Scientist: The target is aryl-sulfate sulfotransferase from Alphaproteobacteria, possibly just one domain of it.

Target sequence: MRKRSISIKGHRTSILLEPEFWTALDDAARRRGVSLPLLIAEIDQARMKSAPAPGLASALRVFALAELNPSGARLEP

Starting nanobody, numbered sequentially along the chain: QVQLQESGGGLVQPGGSLRLSCAASGRSISDLNVSWFRQAPGKEREFVAVAFWGSRRPFYADSVQGRFTVSRDDAKNTVYLQMNSLKPEDTAVYYCAILRRTPSLTVLAYWGQGTQVTVSA

Backbone model:
Amino acid sequence: MRKRSISIKGHRTSILLEPEFWTALDDAARRRGVSLPLLIAEIDQARMKSAPAPGLASALRVFALAELNPSGARLEP
Amino acid sequence: QVQLQESGGGLVQPGGSLRLSCAASGRSISDLNVSWFRQAPGKEREFVAVAFWGSRRPFYADSVQGRFTVSRDDAKNTVYLQMNSLKPEDTAVYYCAILRRTPSLTVLAYWGQGTQVTVSA
Repeated sequence: MRKRSISIKGHRTSILLEPEFWTALDDAARRRGVSLPLLIAEIDQARMKSAPAPGLASALRVFALAELNPSGARLEP
Repeated sequence: QVQLQESGGGLVQPGGSLRLSCAASGRSISDLNVSWFRQAPGKEREFVAVAFWGSRRPFYADSVQGRFTVSRDDAKNTVYLQMNSLKPEDTAVYYCAILRRTPSLTVLAYWGQGTQVTVSA
């Protein structure tokens, strides 16, 4: 587990994730041309659409796992 | 569309073992990663393990590393979670999932119904 302090909309948030998930998130931000704090802020906002909303670390793990799926652009018969 | 069904849960004593199955239907999973999660009462769902397709080694949450092993049987379209040295804190409903990215930041998630694992003396 590795803790990183990330600024989300002007507030510092400590997030504890496995290093493999941090790598996946860093790579995802780079592929999208955005900073990691921006990517995390957008995931944080998106998670609030669920009822009940998952915690931020849980949402980040799910996002990272989806980014690691090599055929995630398409899921067809 | 893919559907997932977990099985193999039950009641076991501390130190015991169980093997969970995640059977997929509707689509082959041979080119997909399949993840395991669990949810204990009053807690949110937490990551357990991911079974990567191909030859990539599985990855595990720190809390289960060395005790749990994932494997795949692509001919049966099934992923397994072998749970050894079980502890009371492993008590949860266990879910398998296929998680795929979309063009947006949303995740397209296919969850199973879950199977209960209870570890108690």

Colleague: Every structure and outcome here comes from computational prediction, and none has been confirmed by experiment.

Scientist: The first mutant changes the binder's F to T at position 59 and Y to W at position 110. Is it predicted to bind worse than its parent, the starting design?

Colleague: Yes, it is. F59 in CDR2 lies against target E18, E20 and F21, while threonine reaches only E20. Position 110 keeps its contact with target L75, so the lost aromatic packing at 59 is the likelier cause.

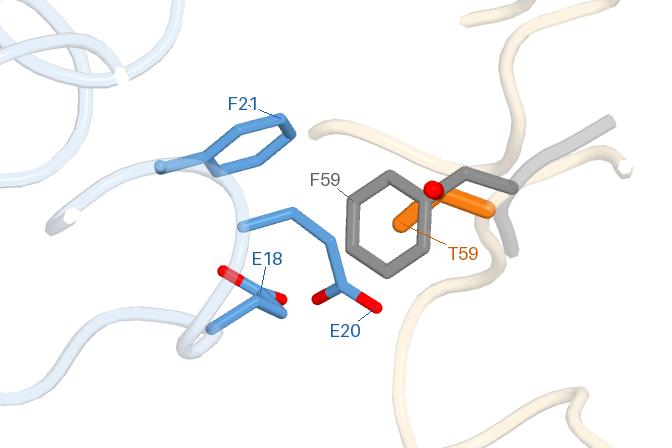
F to T at position 59 beside target E18, E20 and F21, with the old side chain gray, the new one orange and target residues blue. The close-ups each come from a single predicted structure, whose polar contacts are dashed; the text counts only contacts that most of the models share.

Scientist: In the model, do L to I at position 99 and R to Y at position 101 tighten or loosen the complex?

Colleague: They loosen it greatly, leaving no reliable pose. In the parent's CDR3, L99 sits against target V62, L65 and A66, and R101 forms a salt bridge with target E67. Tyrosine cannot supply that charge, but I can't separate the two edits.

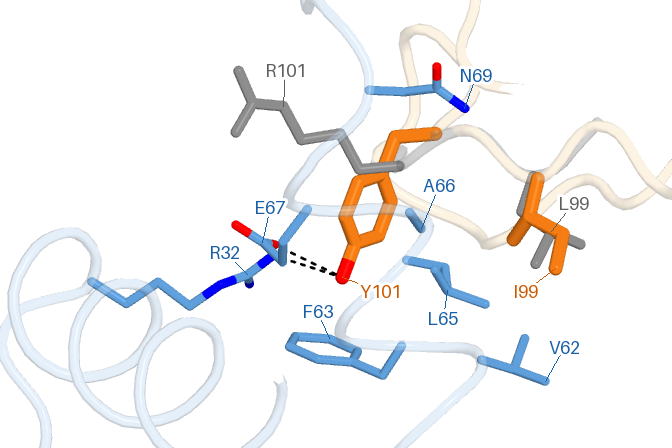
The edits at positions 99 and 101, near target V62, L65, A66 and E67.

Scientist: How would you characterise S to R at position 35 with L to P at position 105?

Colleague: Very unfavourable: predicted binding suffers, and the model cannot place the binder with confidence. S35 in CDR1 only grazes target L65, while L105 in CDR3 meets target E42 and F63. Arginine may crowd the interface, or proline may distort the loop.

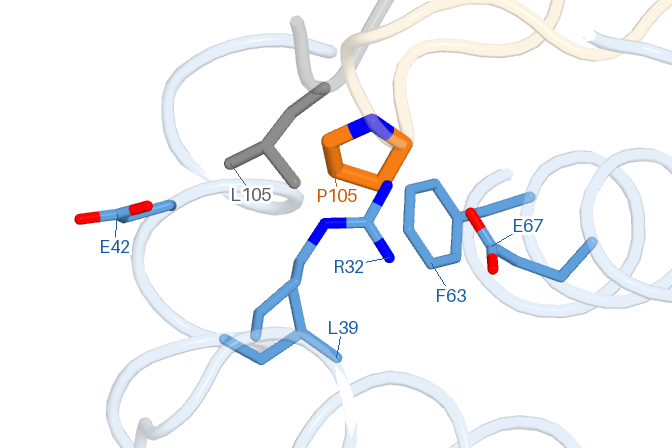
L to P at position 105, overlaid on the parent's pose near target E42 and F63.

Scientist: How do L to Y at position 99 and R to L at position 101 alter the interaction?

Colleague: The predicted interaction is greatly diminished, with no dependable pose. Tyrosine may be too bulky for the leucine's place against target V62, L65 and A66, and the salt bridge to target E67 is also no longer possible.

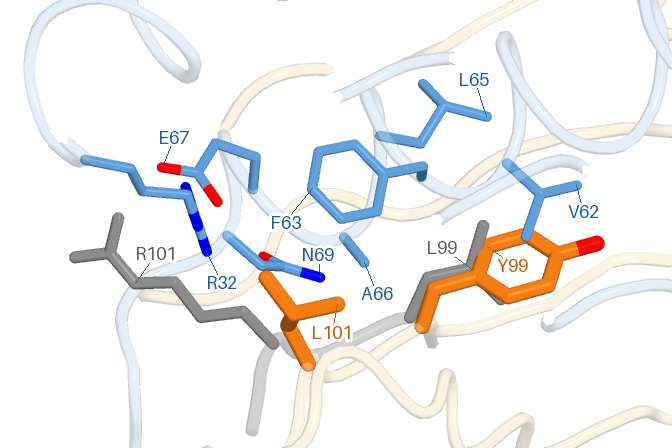
L to Y at position 99 and R to L at position 101, near target V62, L65, A66 and E67.

Scientist: Do N to H at position 33 and L to V at position 99 sacrifice binding strength?

Colleague: Yes, a great deal of predicted strength, and the pose becomes uncertain. The parent's N33 in CDR1 hydrogen-bonds to the backbone of target L68. Histidine may not reproduce that geometry, and valine may be too short to fill the hydrophobic site at 99.

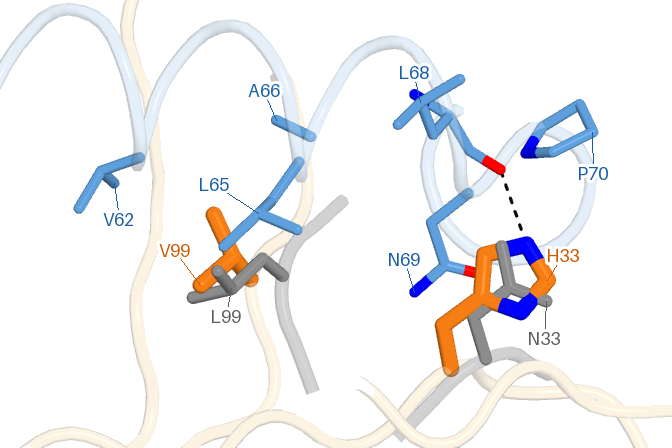
The edits at positions 33 and 99, near target V62, L65, L68 and N69.

Scientist: After R to N at position 56 and V to D at position 107, is this a worse binder than the parent?

Colleague: Yes, it is predicted to bind worse. R56 hardly reaches target L68, but V107 in CDR3 nestles against target V62, F63 and A66. Neither replacement holds a contact. Putting a charge at that hydrophobic patch is probably the larger cost.

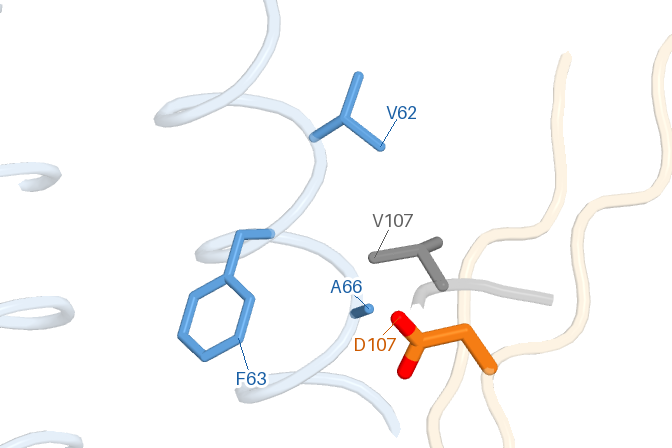
V to D at position 107, beside target V62, F63 and A66.

Scientist: Do R to V at position 100 and R to P at position 101 tighten or loosen the modelled complex?

Colleague: They tighten it, and this mutant becomes the parent. V100 trades arginine's hydrogen bond to the target G72 backbone for packing there, still touching target L75. P101 stays against target A66, giving up the salt bridge to E67 but also removing a positive charge near target R31. Elsewhere, binder D31 pairs with target R74, and binder T102 hydrogen-bonds to target R32. Less repulsion and a stiffer loop could both contribute.

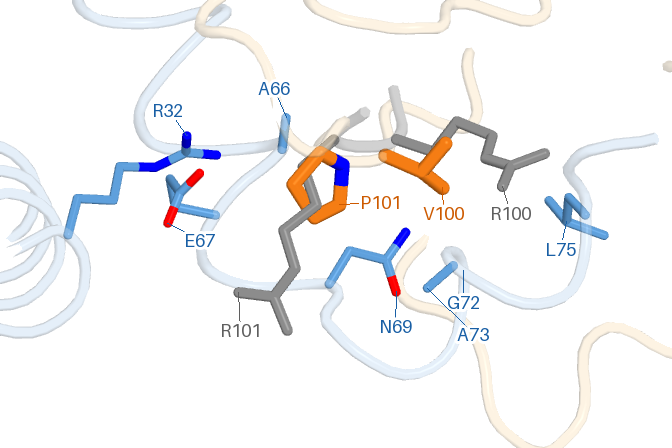
R to V at position 100 and R to P at position 101, near target A66, E67, G72 and L75.

Scientist: What is the effect of L to S at position 99 with L to W at position 108?

Colleague: Strongly unfavourable for predicted binding, with no trustworthy pose. Serine offers little hydrophobic surface to target V62, L65 and A66, which may be explanation enough. But tryptophan also adds bulk where L108 rests on target E76.

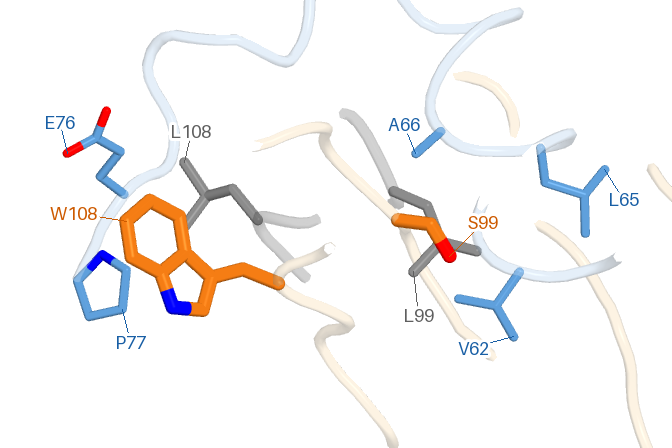
The edits at positions 99 and 108, near target V62, L65, A66 and E76.

Scientist: How is the interaction altered by N to E at position 33 and V to I at position 100?

Colleague: It is sharply diminished in the prediction. E33 still engages target N69 but loses the hydrogen bond to the target L68 backbone, plausibly because a carboxylate cannot donate one as an amide does. I100 keeps target L75 but leaves G72. The binder's D31 salt bridge and L32 contact with target L75 also disappear.

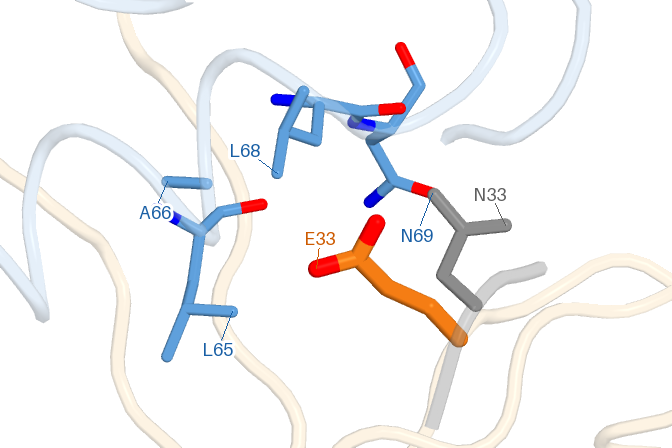
N to E at position 33, beside target L68 and N69.

Scientist: Do S to Q at position 35 and L to I at position 108 cost binding strength?

Colleague: Yes, predicted strength falls. Q35 presses on target L65, which serine only brushes, while I108 loses leucine's contact with target E76. That loss may matter, as may placing a larger polar group against a hydrophobic residue.

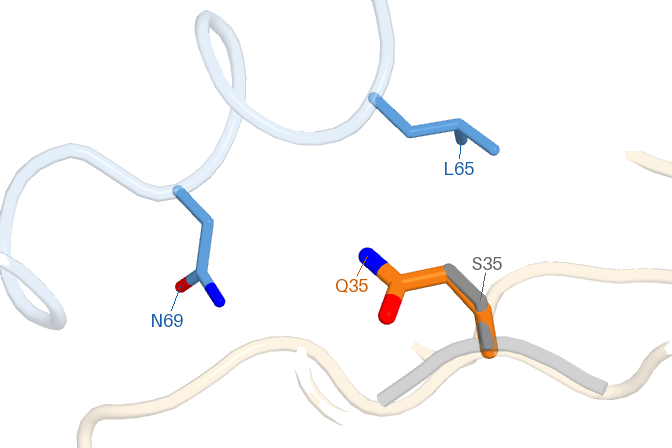
S to Q at position 35, beside target L65 and N69.

Scientist: Does the binder fall behind the parent after L to M at position 32 and Y to N at position 110?

Colleague: Yes, it is predicted to bind far worse. Binder L32 and Y110 both lean on target L75, and Y110 also hydrogen-bonds to its backbone. M32 only skims target N69 and P70, N110 holds no contact, and binder R27 lets go of L75 too. Much of the grip on that target loop seems lost.

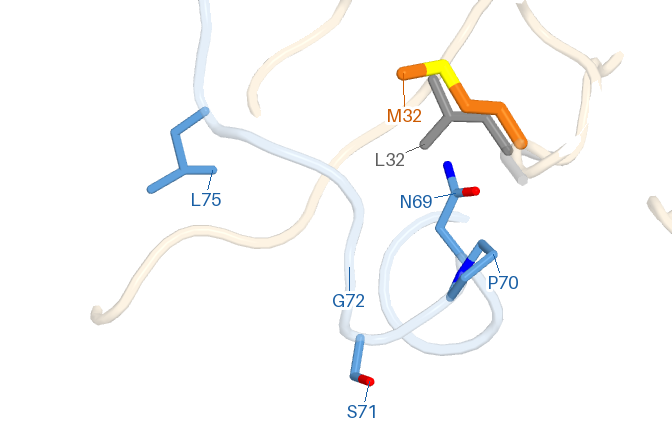
L to M at position 32, near target N69, P70, S71 and L75.

Scientist: In the model, do V to N at position 100 and P to R at position 101 tighten or loosen the complex?

Colleague: They loosen it, despite adding polar contacts. N100 hydrogen-bonds to target N69, and R101 regains the salt bridge to target E67 along with bonds to the target's backbone. But arginine again lies near target R31. Repulsion, the cost of stripping water from polar groups, or a floppier loop may outweigh the gains.

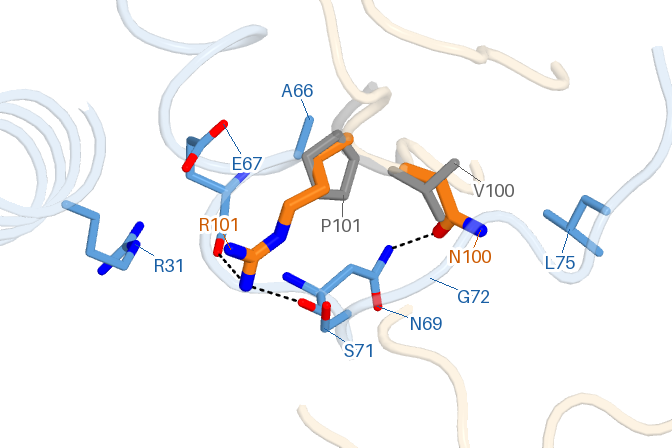
V to N at position 100 and P to R at position 101, near target R31, E67 and N69.

Scientist: How would you describe the effect of F to S at position 59 and T to H at position 102?

Colleague: Very unfavourable in the prediction. S59 swaps packing against target E18, E20 and F21 for a hydrogen bond to E20, and H102 loses the backbone hydrogen bond to target R32. The binder's D31 salt bridge and L32 contact with target L75 go as well. As with threonine, a small polar residue seems a poor substitute for the ring at 59.

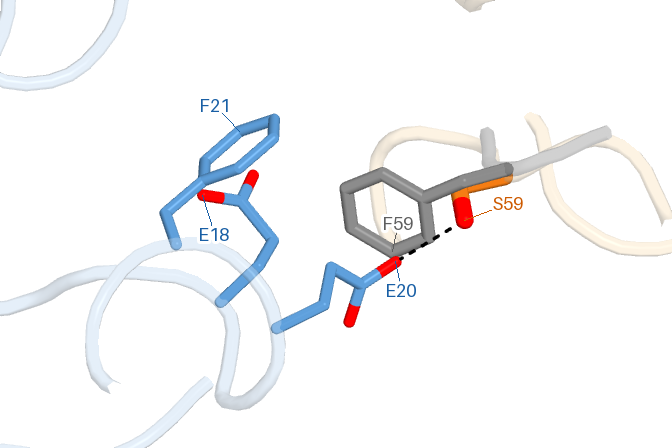
F to S at position 59, beside target E18, E20 and F21.

Scientist: What do S to F at position 35 and S to L at position 104 do to the interaction?

Colleague: They greatly diminish it in the model. Position 104 has no lasting contact either way. F35 reaches target L65 and L68, but binder V50 loses target L65, binder N33 stops packing against target N69, and the binder's D31 salt bridge breaks. I infer that bulk at 35 displaces its neighbours.

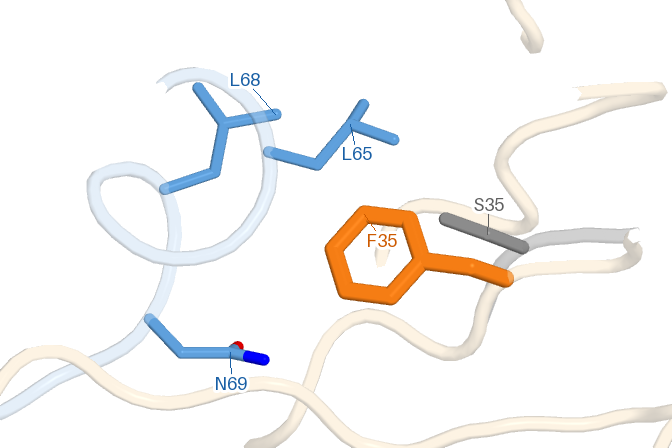
S to F at position 35, beside target L65, L68 and N69.

Scientist: Is binding strength sacrificed by L to V at position 32 and V to L at position 100?

Colleague: No, predicted strength is about the same, and the parent stays. V32 has only a faint hold on the target loop, where leucine meets S71 and L75. L100 shifts from target G72 to N69 while keeping L75, and binder N33 gains a hydrogen bond to N69. The gains and losses may cancel.

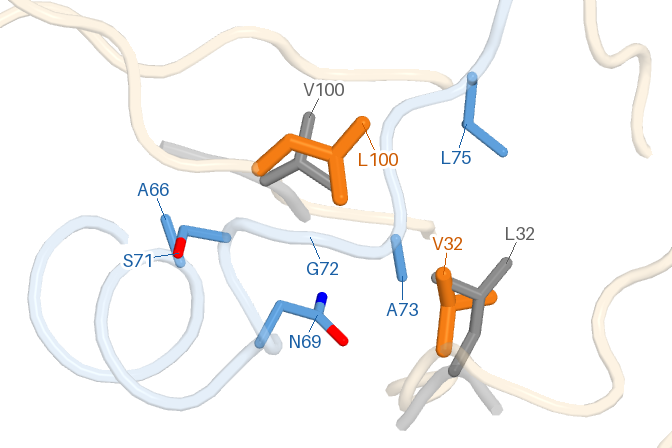
L to V at position 32 and V to L at position 100, near target N69, S71, G72 and L75.

Scientist: With L to I at both position 99 and position 105, is this a worse binder than the parent?

Colleague: No, it is predicted to bind better, and it becomes the parent. I99 keeps leucine's contacts with target V62, L65 and A66 and its backbone hydrogen bond to N69. I105 retains target E42 and F63, exchanging R32 and L39 for I43. The branched side chains may fit these helices better, though the contacts don't clearly explain the gain: binder D31, L32 and T102 each lose one. Isoleucine at 99 is tolerated here, which casts suspicion on the tyrosine at 101 in the earlier pairing.

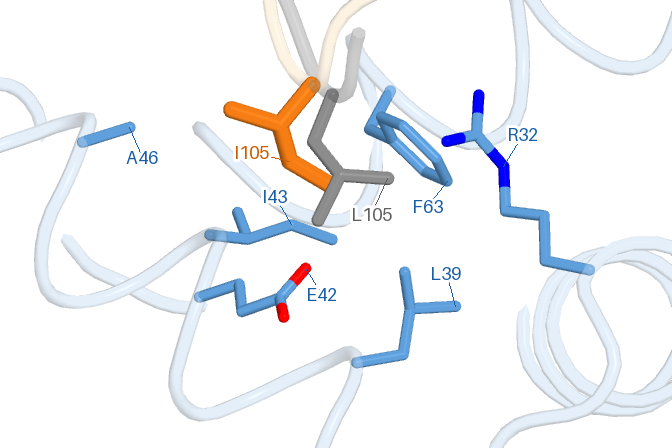
L to I at position 105, near target L39, E42, I43 and F63.

Scientist: Do P to W at position 101 and S to N at position 104 tighten or loosen the modelled complex?

Colleague: They loosen it greatly. P101 tucks against target A66, P70 and A73, whereas W101 meets F63, A66 and E67, hydrogen-bonding to the last. Binder I105 and V107 both lose target F63, and I105 loses E42, so tryptophan probably pushes them aside. N104 loses only a marginal contact with target R32.

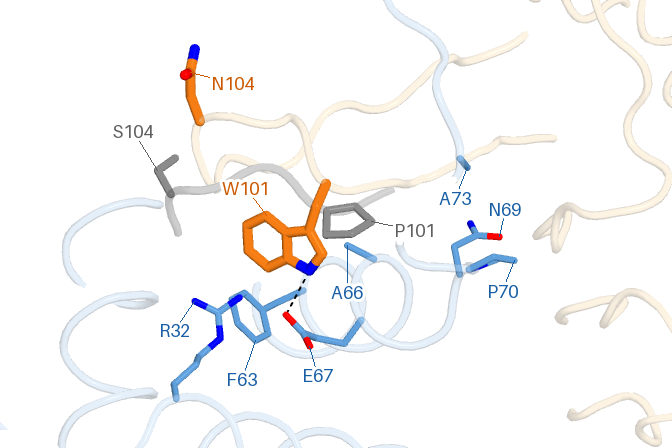
The edits at positions 101 and 104, near target R32, F63, A66 and E67.

Scientist: How would you characterise R to K at position 27 with S to R at position 35?

Colleague: Highly unfavourable: predicted binding suffers and no convincing pose emerges. The parent's R27 rests on target L75, and lysine at least keeps its charge. I suspect arginine beside target L65, since every mutant enlarging position 35 fares worse, though always alongside another edit.

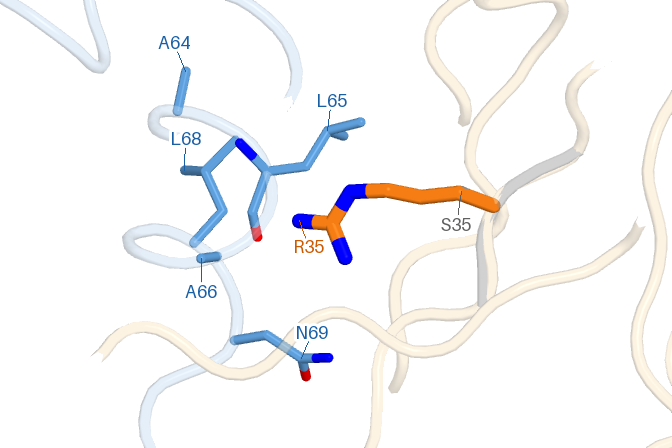
S to R at position 35, overlaid on the parent's pose near target L65, L68 and N69.

Scientist: Which design is best overall?

Colleague: The one carrying I99, V100, P101 and I105. Its modelled interface is confident, and it is predicted to bind far better than the starting design.

Final sequence: QVQLQESGGGLVQPGGSLRLSCAASGRSISDLNVSWFRQAPGKEREFVAVAFWGSRRPFYADSVQGRFTVSRDDAKNTVYLQMNSLKPEDTAVYYCAIIVPTPSITVLAYWGQGTQVTVSA

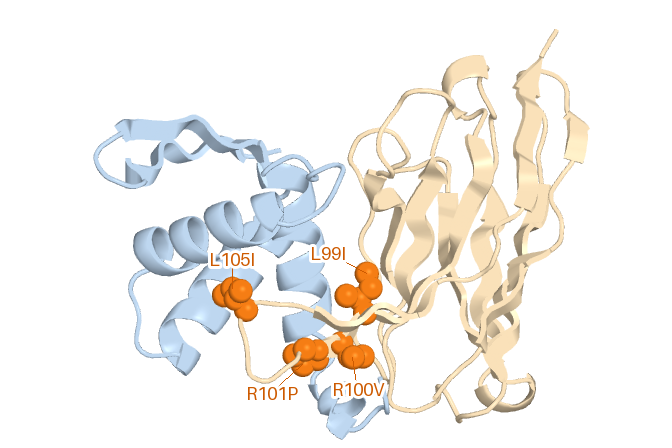
The whole final complex, with the target pale blue, the binder pale orange and side chains that differ from the start as orange spheres.

Scientist: So what does this target want from a binder?

Colleague: The predictions favor hydrophobic cover over the target helix bearing V62, F63, L65 and A66. Binder I99, I105 and V107 supply medium-sized aliphatic side chains there, joined by F37, F47 and V50, with F52 against target L68. Compact, nonpolar V100 and P101 are favored over the original arginines, even without a salt bridge.

Around that core, they favor an aromatic ring at binder position 59 against target E20 and F21, an amide at 33 for the backbone of target L68 and N69, and R27, L108 and Y110 along the target's loop from L75 to P77. Binder E44 and D62 hydrogen-bond to the backbone of target G55 and M1, though neither is varied.

Because the edits come in pairs, single-position lessons remain inferences. With that caution, the predictions argue against enlarging S35, bulky rings at 99 or 101, shrinking 99, a charge at 107, and trading snug packing for extra hydrogen bonds.